The target is a CRM domain-containing protein: MLTGKQKRFLRAKAHHLKPIFQVGKDGVNENMLTQVSEALEKRELIKVNVLQNCLEDKEDVAEQLVNGTNAELVQIIGATIVLYRESEEHKTIELP

The starting antibody Fv, numbered sequentially along each chain: VH: EVQLVQSGAEVKKPGASVKVSCKASGYDFTKYTMHWVRQAPGQGLEWIGYIWPKLGTATYRRKFQGRVTMTADTSTSTVYMELSSLRSEDTAVYYCARHQVLRQALDYWGQGTLVTVSS VL: DVQVTQSPSSLSASVGDRVTITCRSSQSLIHDFGKNALSWYLHKPGKAPQLLIYEASKRASGVPDRFSGSGSGTDFTLTISSLQPEDFATYYCQQNHGRTPTFGQGTKVEIK

Co-folded model of the target and the binder:
């Protein structure tokens, strides 16, 4: 679980990141969850965009991404979901 | 609207197993985790674990690891919690509850299932 | 392992009284924008628990405005501004450390 201070830190760090996943018509599926989980292990902090053609709300997408990867939800801004998960093998972000 | 309906009361002997069901309606069953919480007589609420029905993945409190199994049947929108090797201290009312990540809270609860373990 | 402890364990009150229950977390639940991962539940024997407050201070849908939550960090309070007959129950605070909640021991509010 992230503290409020840790969430503010991660949001500031995420500001400069580009989204690396897009959620479209197919929504959140098992293949995407696997890829997102692998990206979290490598990068710890990632952005996911919810495309206009996605039939699910961004909140529902966020719920599923968190439930499927055990990531922490850092924030949702517009159509972008920011996720954090501490890497088991490649820790790169030190939380305050 | 959102309803969680649990199976009826059970009386079990020590060493047996019990399987409690929780049928969900009024929302997309696969999107939210389902948590299990129990209350022993004269005690407070104790969290047991959760399952995510979309993938059938579960996480258990360490105290229950090895004795609890949670499963989901998406065709009937039903989750099950099985507790094995029952002891008298497992006598409790068992609740299912839906968790919402965005609020970090258990927003809807089942009516509870009394499990009595007695010799 | 975040623990939460409630005070008092029980109290007696009359209809119309203002009731205050406290919850203390073993770790700070510091947040930005006034959010804390702390919830309050109402529970009556034979009934399902009911979510009253989430994020320390936000009322759940359908909860009367006589229920309010406050606090930040380690110290949180549930206030019932004017106790009603249906409010005699046990109240639980809960921290949500990720998705692994822990509950306070409960506060029983009894009729005087």
């Amino acid at each position: 679980m992230l503290t409020g201070k840790q969430k503010r830190f991660l949001r500031a760090k995420a500001h400069h990141l580009k989204p690396i996943f897009q959620v479209g018509k197919d929504g959140v599926n098992e293949n995407m969850l696997t890829q997102v989980s692998e990206a979290l292990e490598k990068r710890e902090l990632i952005k996911v965009n919810v495309l206009q053609n996605c039939l699910e709300d961004k909140e529902d997408v966020a719920e599923q991404l968190v439930n499927g990867t055990n990531a922490e939800l850092v924030q949702i801004i517009g159509a972008t979901i920011v996720l954090y998960r501490e890497s088991e093998e490649h820790k790169t972000i030190e939380l305050p | 609207e959102v309803q969680l309906v649990q199976s009826g009361a059970e009386v079990k002997k020590p060493g047996a197993s019990v399987k409690v069901s929780c049928k969900a309606s009024g929302y997309d069953f696969t999107k939210y985790t389902m948590h299990w919480v129990r209350q022993a007589p004269g005690q407070g609420l104790e969290w047991i674990g959760y399952i995510w029905p979309k993938l059938g993945t579960a996480t258990y409190r360490r105290k229950f690891q090895g004795r609890v199994t949670m499963t989901a049947d998406t065709s009937t929108s039903t989750v099950y919690m099985e507790l094995s090797s029952l002891r008298s201290e497992d006598t409790a009312v068992y609740y299912c509850a839906r968790h919402q990540v965005l609020r970090q809270a258990l927003d809807y609860w089942g009516q509870g299932t009394l499990v009595t373990v007695s010799s | 392992d975040v623990q939460v402890t409630q005070s008092p364990s029980s109290l007696s009150a009359s209809v119309g009284d203002r009731v205050t229950i406290t919850c203390r977390s073993s770790q700070s639940l510091i947040h930005d924008f006034g959010k804390n991962a702390l919830s309050w539940y109402l529970h009556k024997p034979g009934k399902a628990p009911q979510l009253l407050i989430y994020e320390a201070s936000k009322r759940a849908s359908g909860v009367p405005d006589r229920f309010s939550g406050s606090g930040s960090g380690t110290d949180f309070t549930l206030t019932i501004s004017s106790l009603q007959p249906e409010d005699f129950a046990t109240y639980y605070c809960q921290q949500n450390h990720g998705r692994t909640p822990t509950f306070g021991q409960g506060t029983k509010v009894e009729i005087k």

Every structure and binding effect here is computed rather than measured, so each is at best a reasonable guess.

Round 1. Are heavy K31Q and light I30W predicted to weaken or strengthen the starting design's grip? Heavy Lys31 forms a salt bridge with target Asp60, rests against Gln64 and hydrogen-bonds through its backbone to Asn67. Light Ile30 bonds backbone to backbone with target Gly4.

Result: They weaken it greatly, and the starting design remains the current lead. The variant cannot be placed reliably, so its contacts are unknown. Losing a positive charge beside acidic target residues may matter, as may tryptophan's bulk.

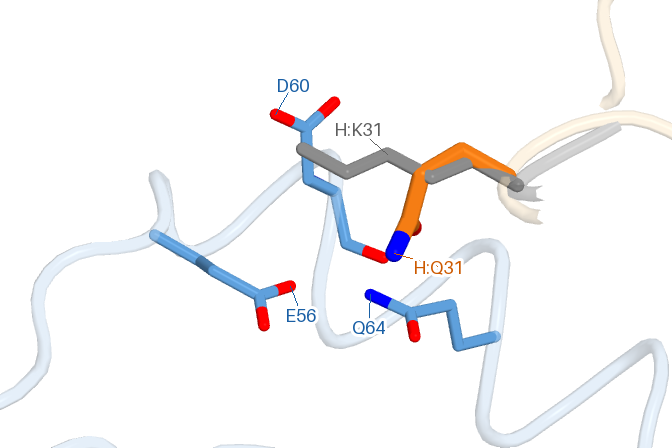
Heavy K31Q, overlaid on the earlier pose, with the old side chain gray, the new one orange and target Glu56, Asp60 and Gln64 blue. The close-ups each come from a single predicted structure, whose polar contacts are dashed; the text follows the consensus of the predictions, so the two can differ.

Round 2. Is predicted binding gained or reduced with heavy K31S and light R99N? Heavy Lys31 pairs with target Asp60, while light Arg99 hydrogen-bonds to target Asn67 and Asn70.

Result: Sharply reduced. Again no dependable binding arrangement emerges. Both substitutions trade a long, positive side chain for a short, neutral one that may not reach the same partners.

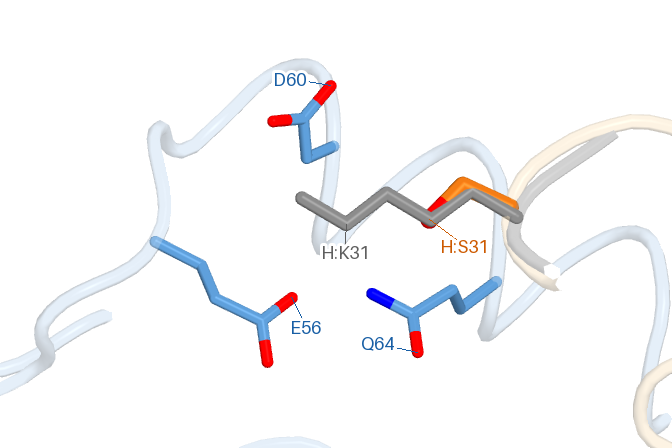
Heavy K31S, overlaid on the earlier pose, near target Glu56, Asp60 and Gln64.

Round 3. Any predicted binding penalty from heavy W52F and Q100I? Heavy Trp52 lies against target Leu33, Gln64, Asn67 and Gly68, whereas heavy Gln100 only grazes target Glu63.

Result: None; it's a large bonus, and this variant becomes the current lead. Heavy Phe52 keeps target Asn67 and Gly68, and heavy Ile100 stays marginal. Heavy Leu55 now meets target Leu33 and Gly68, and heavy Lys54 settles against target Gln64, though heavy Lys31 loses its packing with target Asp60. The smaller ring may let its loop sit closer, but either substitution could be responsible.

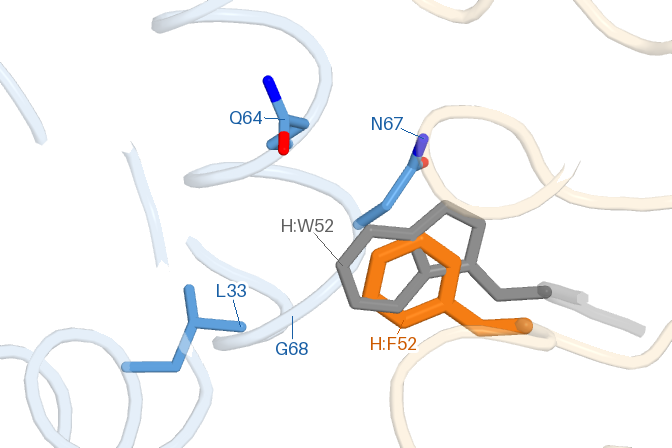
Heavy W52F with target Leu33, Gln64, Asn67 and Gly68.

Round 4. Briefly, what do heavy Y32R and I100A do to predicted binding? Heavy Tyr32 hydrogen-bonds to target Asp60 and leans on Glu63, which heavy Ile100 just brushes.

Result: They impair it severely. Heavy Arg32 forms salt bridges with target Glu59, Asp60 and Glu63, and heavy Ala100 stays peripheral. However, the backbone hydrogen bonds from heavy Lys31 to target Asn67 and heavy Leu102 to target Glu63 disappear. The added charge pairs apparently cannot make up for less well seated loops.

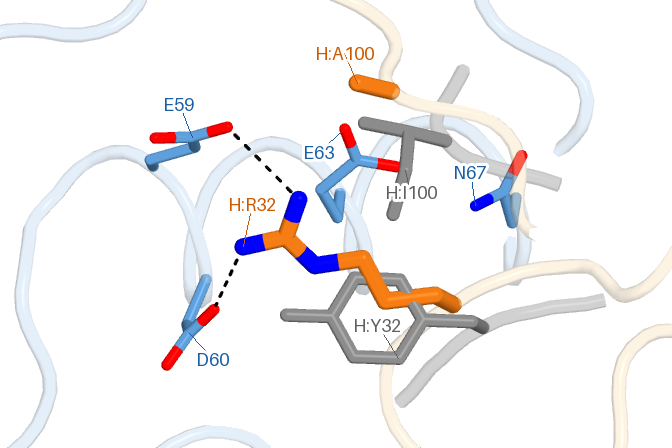
Heavy Y32R and I100A with target Glu59, Asp60, Glu63 and Asn67.

Round 5. If heavy F52S and V101L were made, would predicted binding suffer? Heavy Phe52 covers target Asn67 and Gly68. Heavy Val101 fits against target Glu63 and Val66, with a backbone hydrogen bond to the former.

Result: Yes, badly. The variant has no trustworthy placement on the target. Serine gives up a broad packing surface and leucine may crowd a site suited to valine, but their effects cannot be separated.

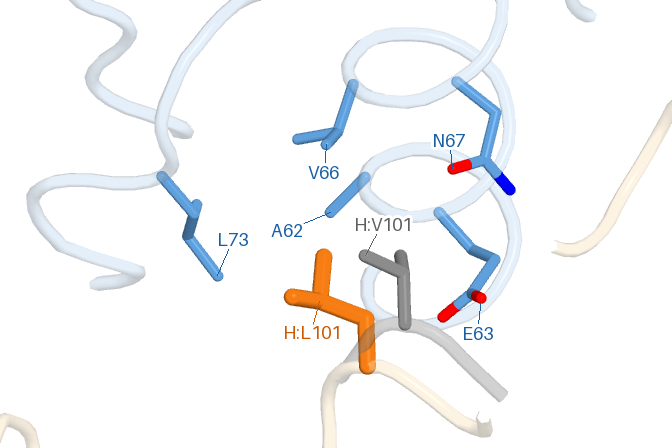
Heavy V101L with target Ala62, Glu63, Val66, Asn67 and Leu73.

Round 6. Going by the predictions, would I regret ordering light N96G with H97F? Light Asn96 scarcely reaches target Met1, while light His97 rests against it.

Result: No, predicted binding improves, and both substitutions join the current lead. Light Phe97 spans target Met1, Leu2 and Thr3 and bonds backbone to backbone with Met1. Light Gly96 remains at the fringe, and light His31 gains a backbone hydrogen bond to target Lys7. A larger, less polar ring plausibly suits the target's N-terminus, perhaps helped by glycine's flexibility.

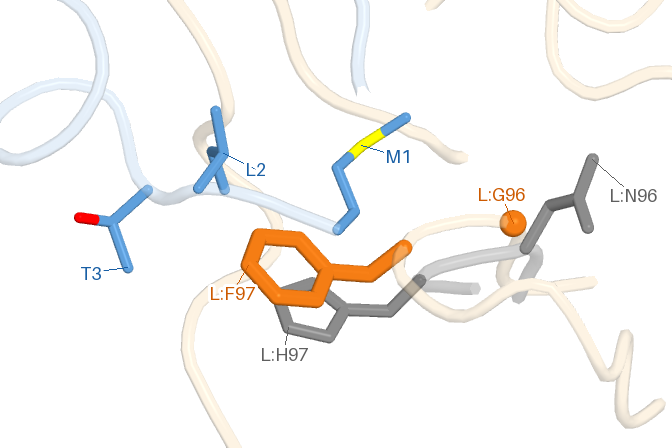
Light H97F and N96G with target Met1, Leu2 and Thr3.

Round 7. Do heavy F52S and L102Y weaken or strengthen the modelled grip? Heavy Phe52 sits on target Asn67 and Gly68. Heavy Leu102 nestles among target Glu59, Ala62 and Glu63, its backbone bonding to Glu63.

Result: They weaken it greatly, and the antibody shifts position. Heavy Ser52 hydrogen-bonds to the backbone of target Asn67, while heavy Tyr102 retains only target Glu59. Heavy Lys54 exchanges its contacts with target Val28, Leu33 and Gln64 for a salt bridge to Glu30. Shrinking one packing residue while enlarging another probably spoils the fit.

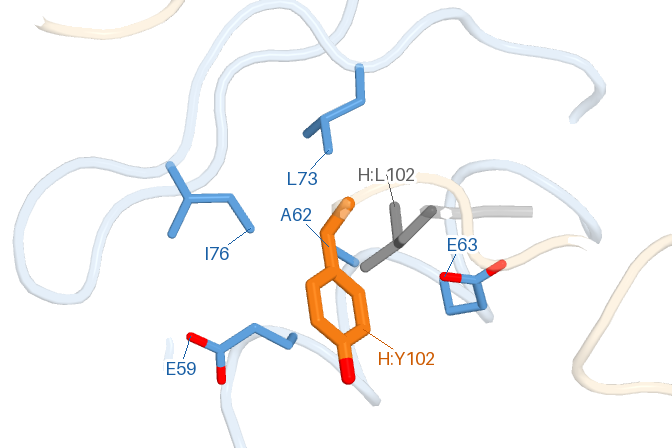
Heavy L102Y with target Glu59, Ala62, Glu63, Leu73 and Ile76.

Round 8. Is computed binding gained or reduced with heavy V101G and light H31Y? Heavy Val101 presses on target Glu63 and Val66. Light His31 touches target Met1 and hydrogen-bonds to Lys7 through both backbone and side chain.

Result: Greatly reduced. Heavy Gly101 keeps the backbone bond to target Glu63 but has no side chain to pack. Light Tyr31 merely skims target Leu2 and Lys7. Lost nonpolar contact and lost hydrogen bonding may both contribute.

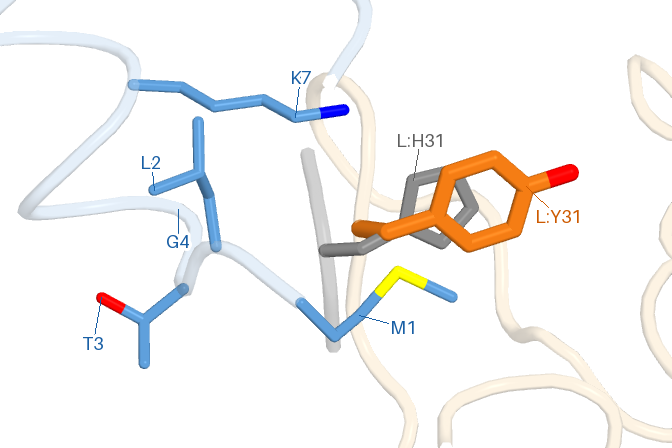
Light H31Y with target Met1 through Gly4 and Lys7.

Round 9. Any expected binding penalty from light A37L and R99A? Light Ala37 hardly meets target Met1, and light Arg99 lies along target Asn70.

Result: Yes, a large one. Light Leu37 reaches target Met1, but light Ala99 has no lasting contact, and light His31 packs against target Lys7 while losing its backbone bond there. As in round 2, removing the long arginine is a plausible cause, though not an isolated one.

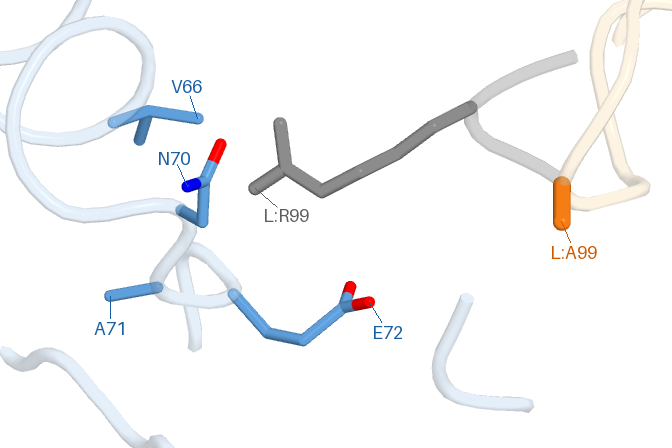
Light R99A with target Val66, Asn70, Ala71 and Glu72.

Round 10. Briefly, how do heavy L55N and light H31Y affect modelled binding? Heavy Leu55 contacts target Glu30, Leu33 and Gly68, while light His31 engages target Met1 and Lys7.

Result: They impair it. Heavy Asn55 keeps target Glu30 and hydrogen-bonds to the Gly68 backbone, but leaves Leu33. Light Tyr31 holds only the backbone bond to target Lys7. The new polar contact seems a poor exchange for leucine's packing and histidine's side-chain bond.

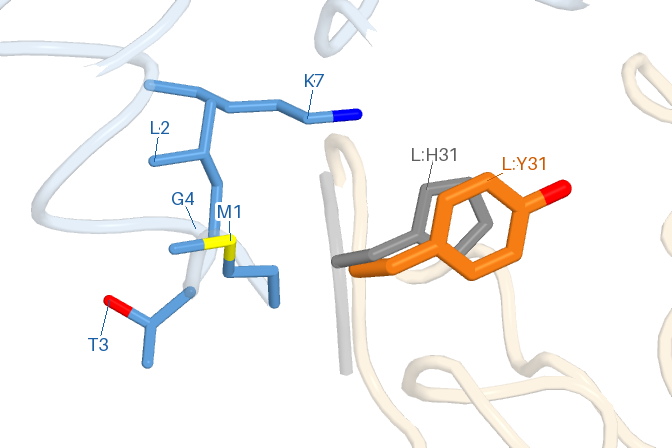
Light H31Y beside target Met1, Leu2, Thr3, Gly4 and Lys7.

Round 11. If heavy Y32F and T33R were made, would computed binding suffer? Heavy Tyr32 rests on target Glu63, and heavy Thr33 on target Asn67.

Result: Yes, it would. Heavy Phe32 preserves the contact with target Glu63, and heavy Arg33 adds hydrogen bonds to target Asn67 and Asn70. These contacts do not explain the decline, although confining a flexible, charged arginine may carry a cost.

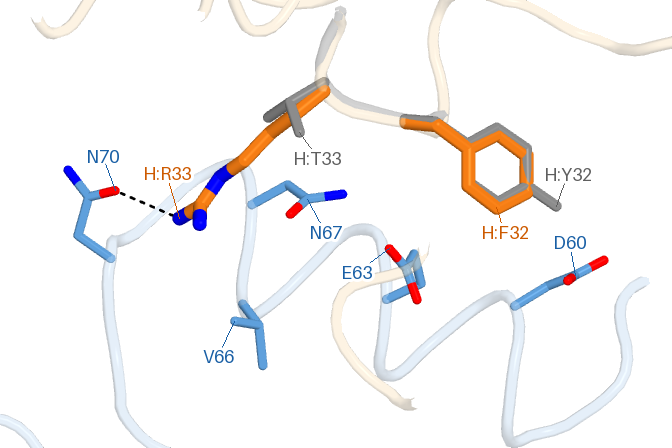
Heavy Y32F and T33R with target Asp60, Glu63, Val66, Asn67 and Asn70.

Round 12. Is heavy V101G with light F97N an order I'd regret? Heavy Val101 sits against target Glu63 and Val66, and light Phe97 covers target Met1 through Thr3.

Result: Probably; predicted binding gets much worse. Heavy Gly101 again keeps just its backbone bond, and light Asn97 makes only glancing contact with target Met1. Light His31 also loses its backbone bond to target Lys7. Stripping nonpolar surface from both patches is the likely reason.

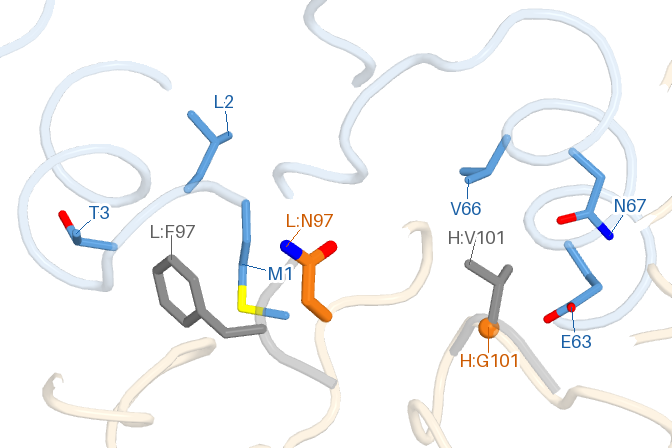
Heavy V101G and light F97N with target Met1 through Thr3, Glu63, Val66 and Asn67.

Round 13. Are heavy Y32K and light A37V expected to weaken or strengthen the grip? Heavy Tyr32 leans on target Glu63, and light Ala37 brushes target Met1.

Result: They weaken it. Heavy Lys32 keeps target Glu63 and adds a salt bridge to Asp60, while light Val37 finds no consistent partner. The contacts give no clear cause. Together with round 4, this suggests that pairing charges here may not repay the cost of shedding their water.

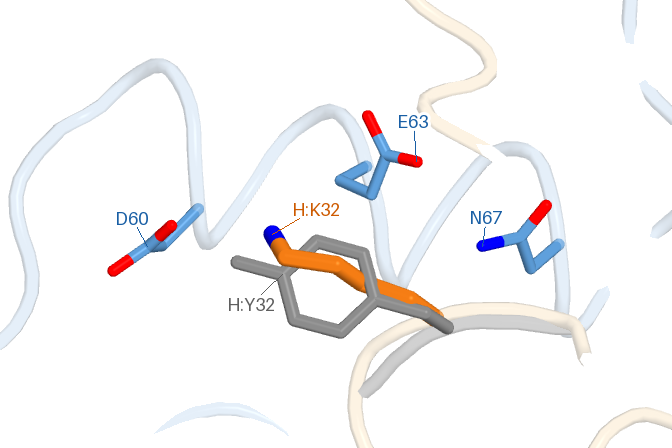
Heavy Y32K with target Asp60, Glu63 and Asn67.

Round 14. Is modelled binding gained or reduced with heavy K54I and light F97Y? Heavy Lys54 hydrogen-bonds to target Gln64 and the Val28 backbone while touching Leu33. Light Phe97 lies across target Met1 through Thr3.

Result: Reduced by a wide margin. Heavy Ile54 meets target Asn29 and Leu33, but its side chain cannot hydrogen-bond. Light Tyr97 retains only packing with target Met1, and light His31 loses its backbone bond to target Lys7. Both the missing amine and the added hydroxyl could be to blame.

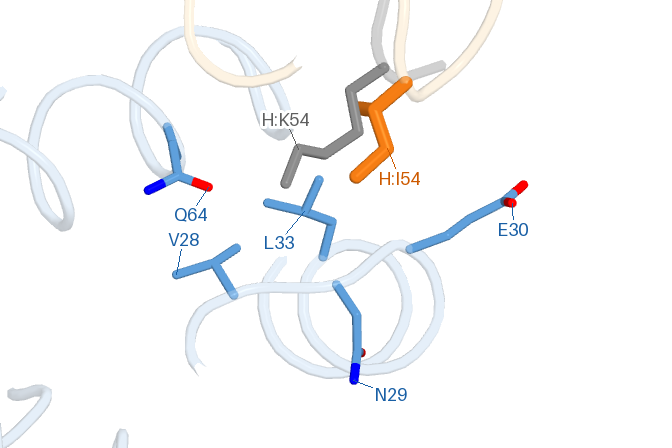
Heavy K54I with target Val28, Asn29, Glu30, Leu33 and Gln64.

Round 15. Any computed binding penalty from light I30D and G96A? Light Ile30 now only skims target Thr3 and Gly4, as light Gly96 does target Met1.

Result: Essentially none, and no bonus either, so the current lead stays. Both new residues remain marginal. Small gains elsewhere, including heavy Leu102 against target Ile76, accompany the loss of heavy Lys54's contact with target Leu33. These edge positions probably tolerate the changes because they contribute little directly.

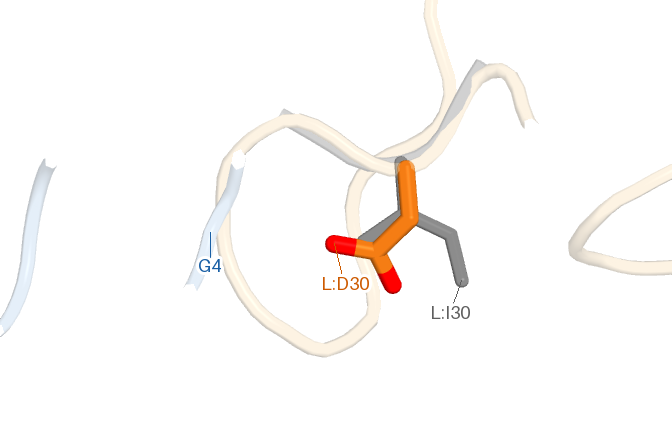
Light I30D with target Gly4.

Round 16. Briefly, what do heavy K54L and light H31Y mean for predicted binding? Heavy Lys54 bonds to target Val28 and Gln64 and touches Leu33, while light His31 holds target Met1 and Lys7.

Result: They impair it. Heavy Leu54 keeps only target Leu33. Light Tyr31 retains target Met1 and the backbone bond to Lys7, but not the side-chain bond. Packing survives at both sites, which points to the missing hydrogen bonds as the likely cost.

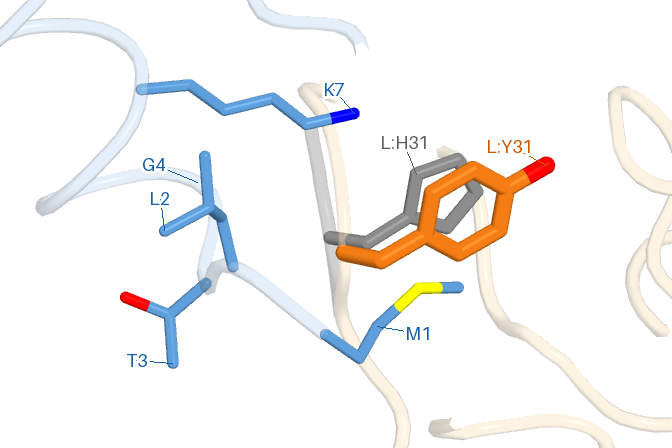
Light H31Y near target Lys7 and the stretch from Met1 to Gly4.

Round 17. If heavy Y50L and F52N were made, would modelled binding suffer? Heavy Tyr50 makes faint contact with target Asn70, and heavy Phe52 covers target Asn67 and Gly68.

Result: Yes, severely. The complex is too uncertain for contacts to be read. As in rounds 5 and 7, losing the ring at heavy position 52 is a likely factor, though heavy Tyr50 may also support the loop.

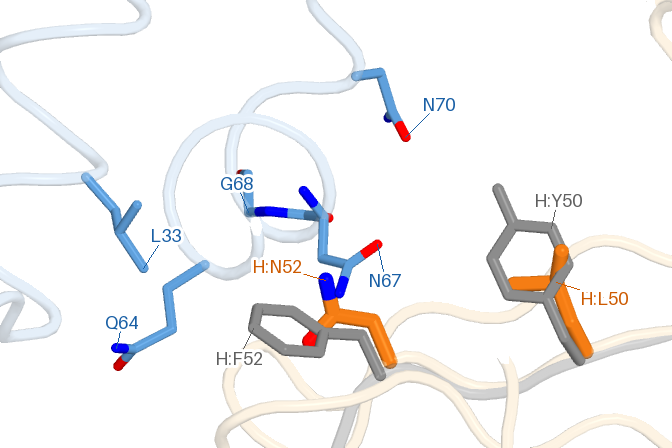
Heavy F52N and Y50L, overlaid on the earlier pose, with target Leu33, Gln64, Asn67, Gly68 and Asn70.

Round 18. Would I regret ordering light A37K with F97I? Light Ala37 grazes target Met1. Light Phe97 bonds to that residue's backbone and spreads over target Met1, Leu2 and Thr3.

Result: Probably; predicted binding gets worse. Light Lys37 makes no stable contact, and light Ile97 touches only target Met1, without the backbone bond. Being nonpolar seems insufficient here, since a branched side chain cannot cover the same ground as a flat ring.

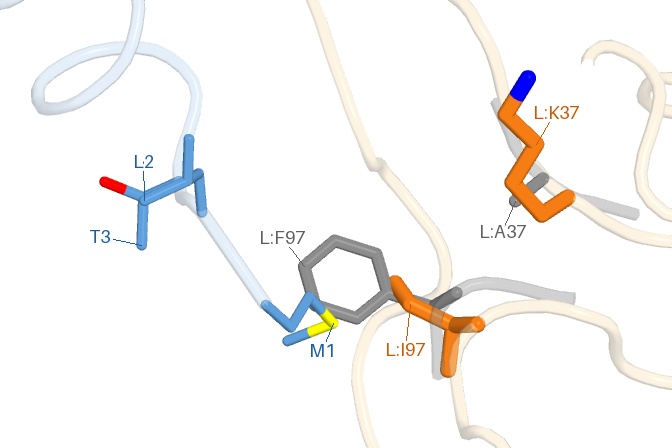
Light F97I and A37K with target Met1, Leu2 and Thr3.

The best design overall comes from round 6 and carries heavy W52F and Q100I with light N96G and H97F. Its interface is confidently modelled, and it is predicted to bind far better than the start.

Its sequence: VH: EVQLVQSGAEVKKPGASVKVSCKASGYDFTKYTMHWVRQAPGQGLEWIGYIFPKLGTATYRRKFQGRVTMTADTSTSTVYMELSSLRSEDTAVYYCARHIVLRQALDYWGQGTLVTVSS VL: DVQVTQSPSSLSASVGDRVTITCRSSQSLIHDFGKNALSWYLHKPGKAPQLLIYEASKRASGVPDRFSGSGSGTDFTLTISSLQPEDFATYYCQQGFGRTPTFGQGTKVEIK

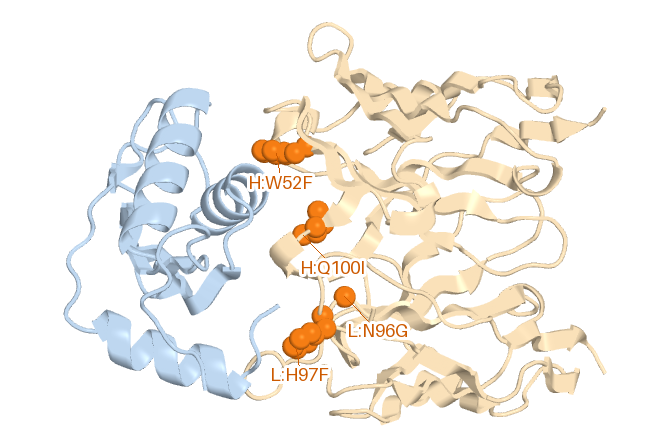
The whole final complex, with the target pale blue, the binder pale orange and the side chains changed from the start as orange spheres.

The predictions favor a close fit along the target helix from Glu59 to Gly68: phenylalanine at heavy 52, alongside isoleucine at heavy 100, and modest nonpolar side chains at heavy Leu55, Val101 and Leu102. At the target's N-terminus, they favor the plain aromatic ring of light Phe97. The preferred polar residues are heavy Lys54 for target Val28 and Gln64, light His31 for target Lys7, light Arg99 along target Asn70, and heavy Lys31, which ends up paired with target Glu56.

They disfavor small polar replacements for those rings, glycine at heavy 101, nonpolar residues at heavy 54, tyrosine at light 31, and extra positive charge at heavy 32 or 33, even where it adds bonds. Light positions 30 and 96 appear to allow small side chains. Because every round pairs two substitutions, each preference at a single position remains an inference.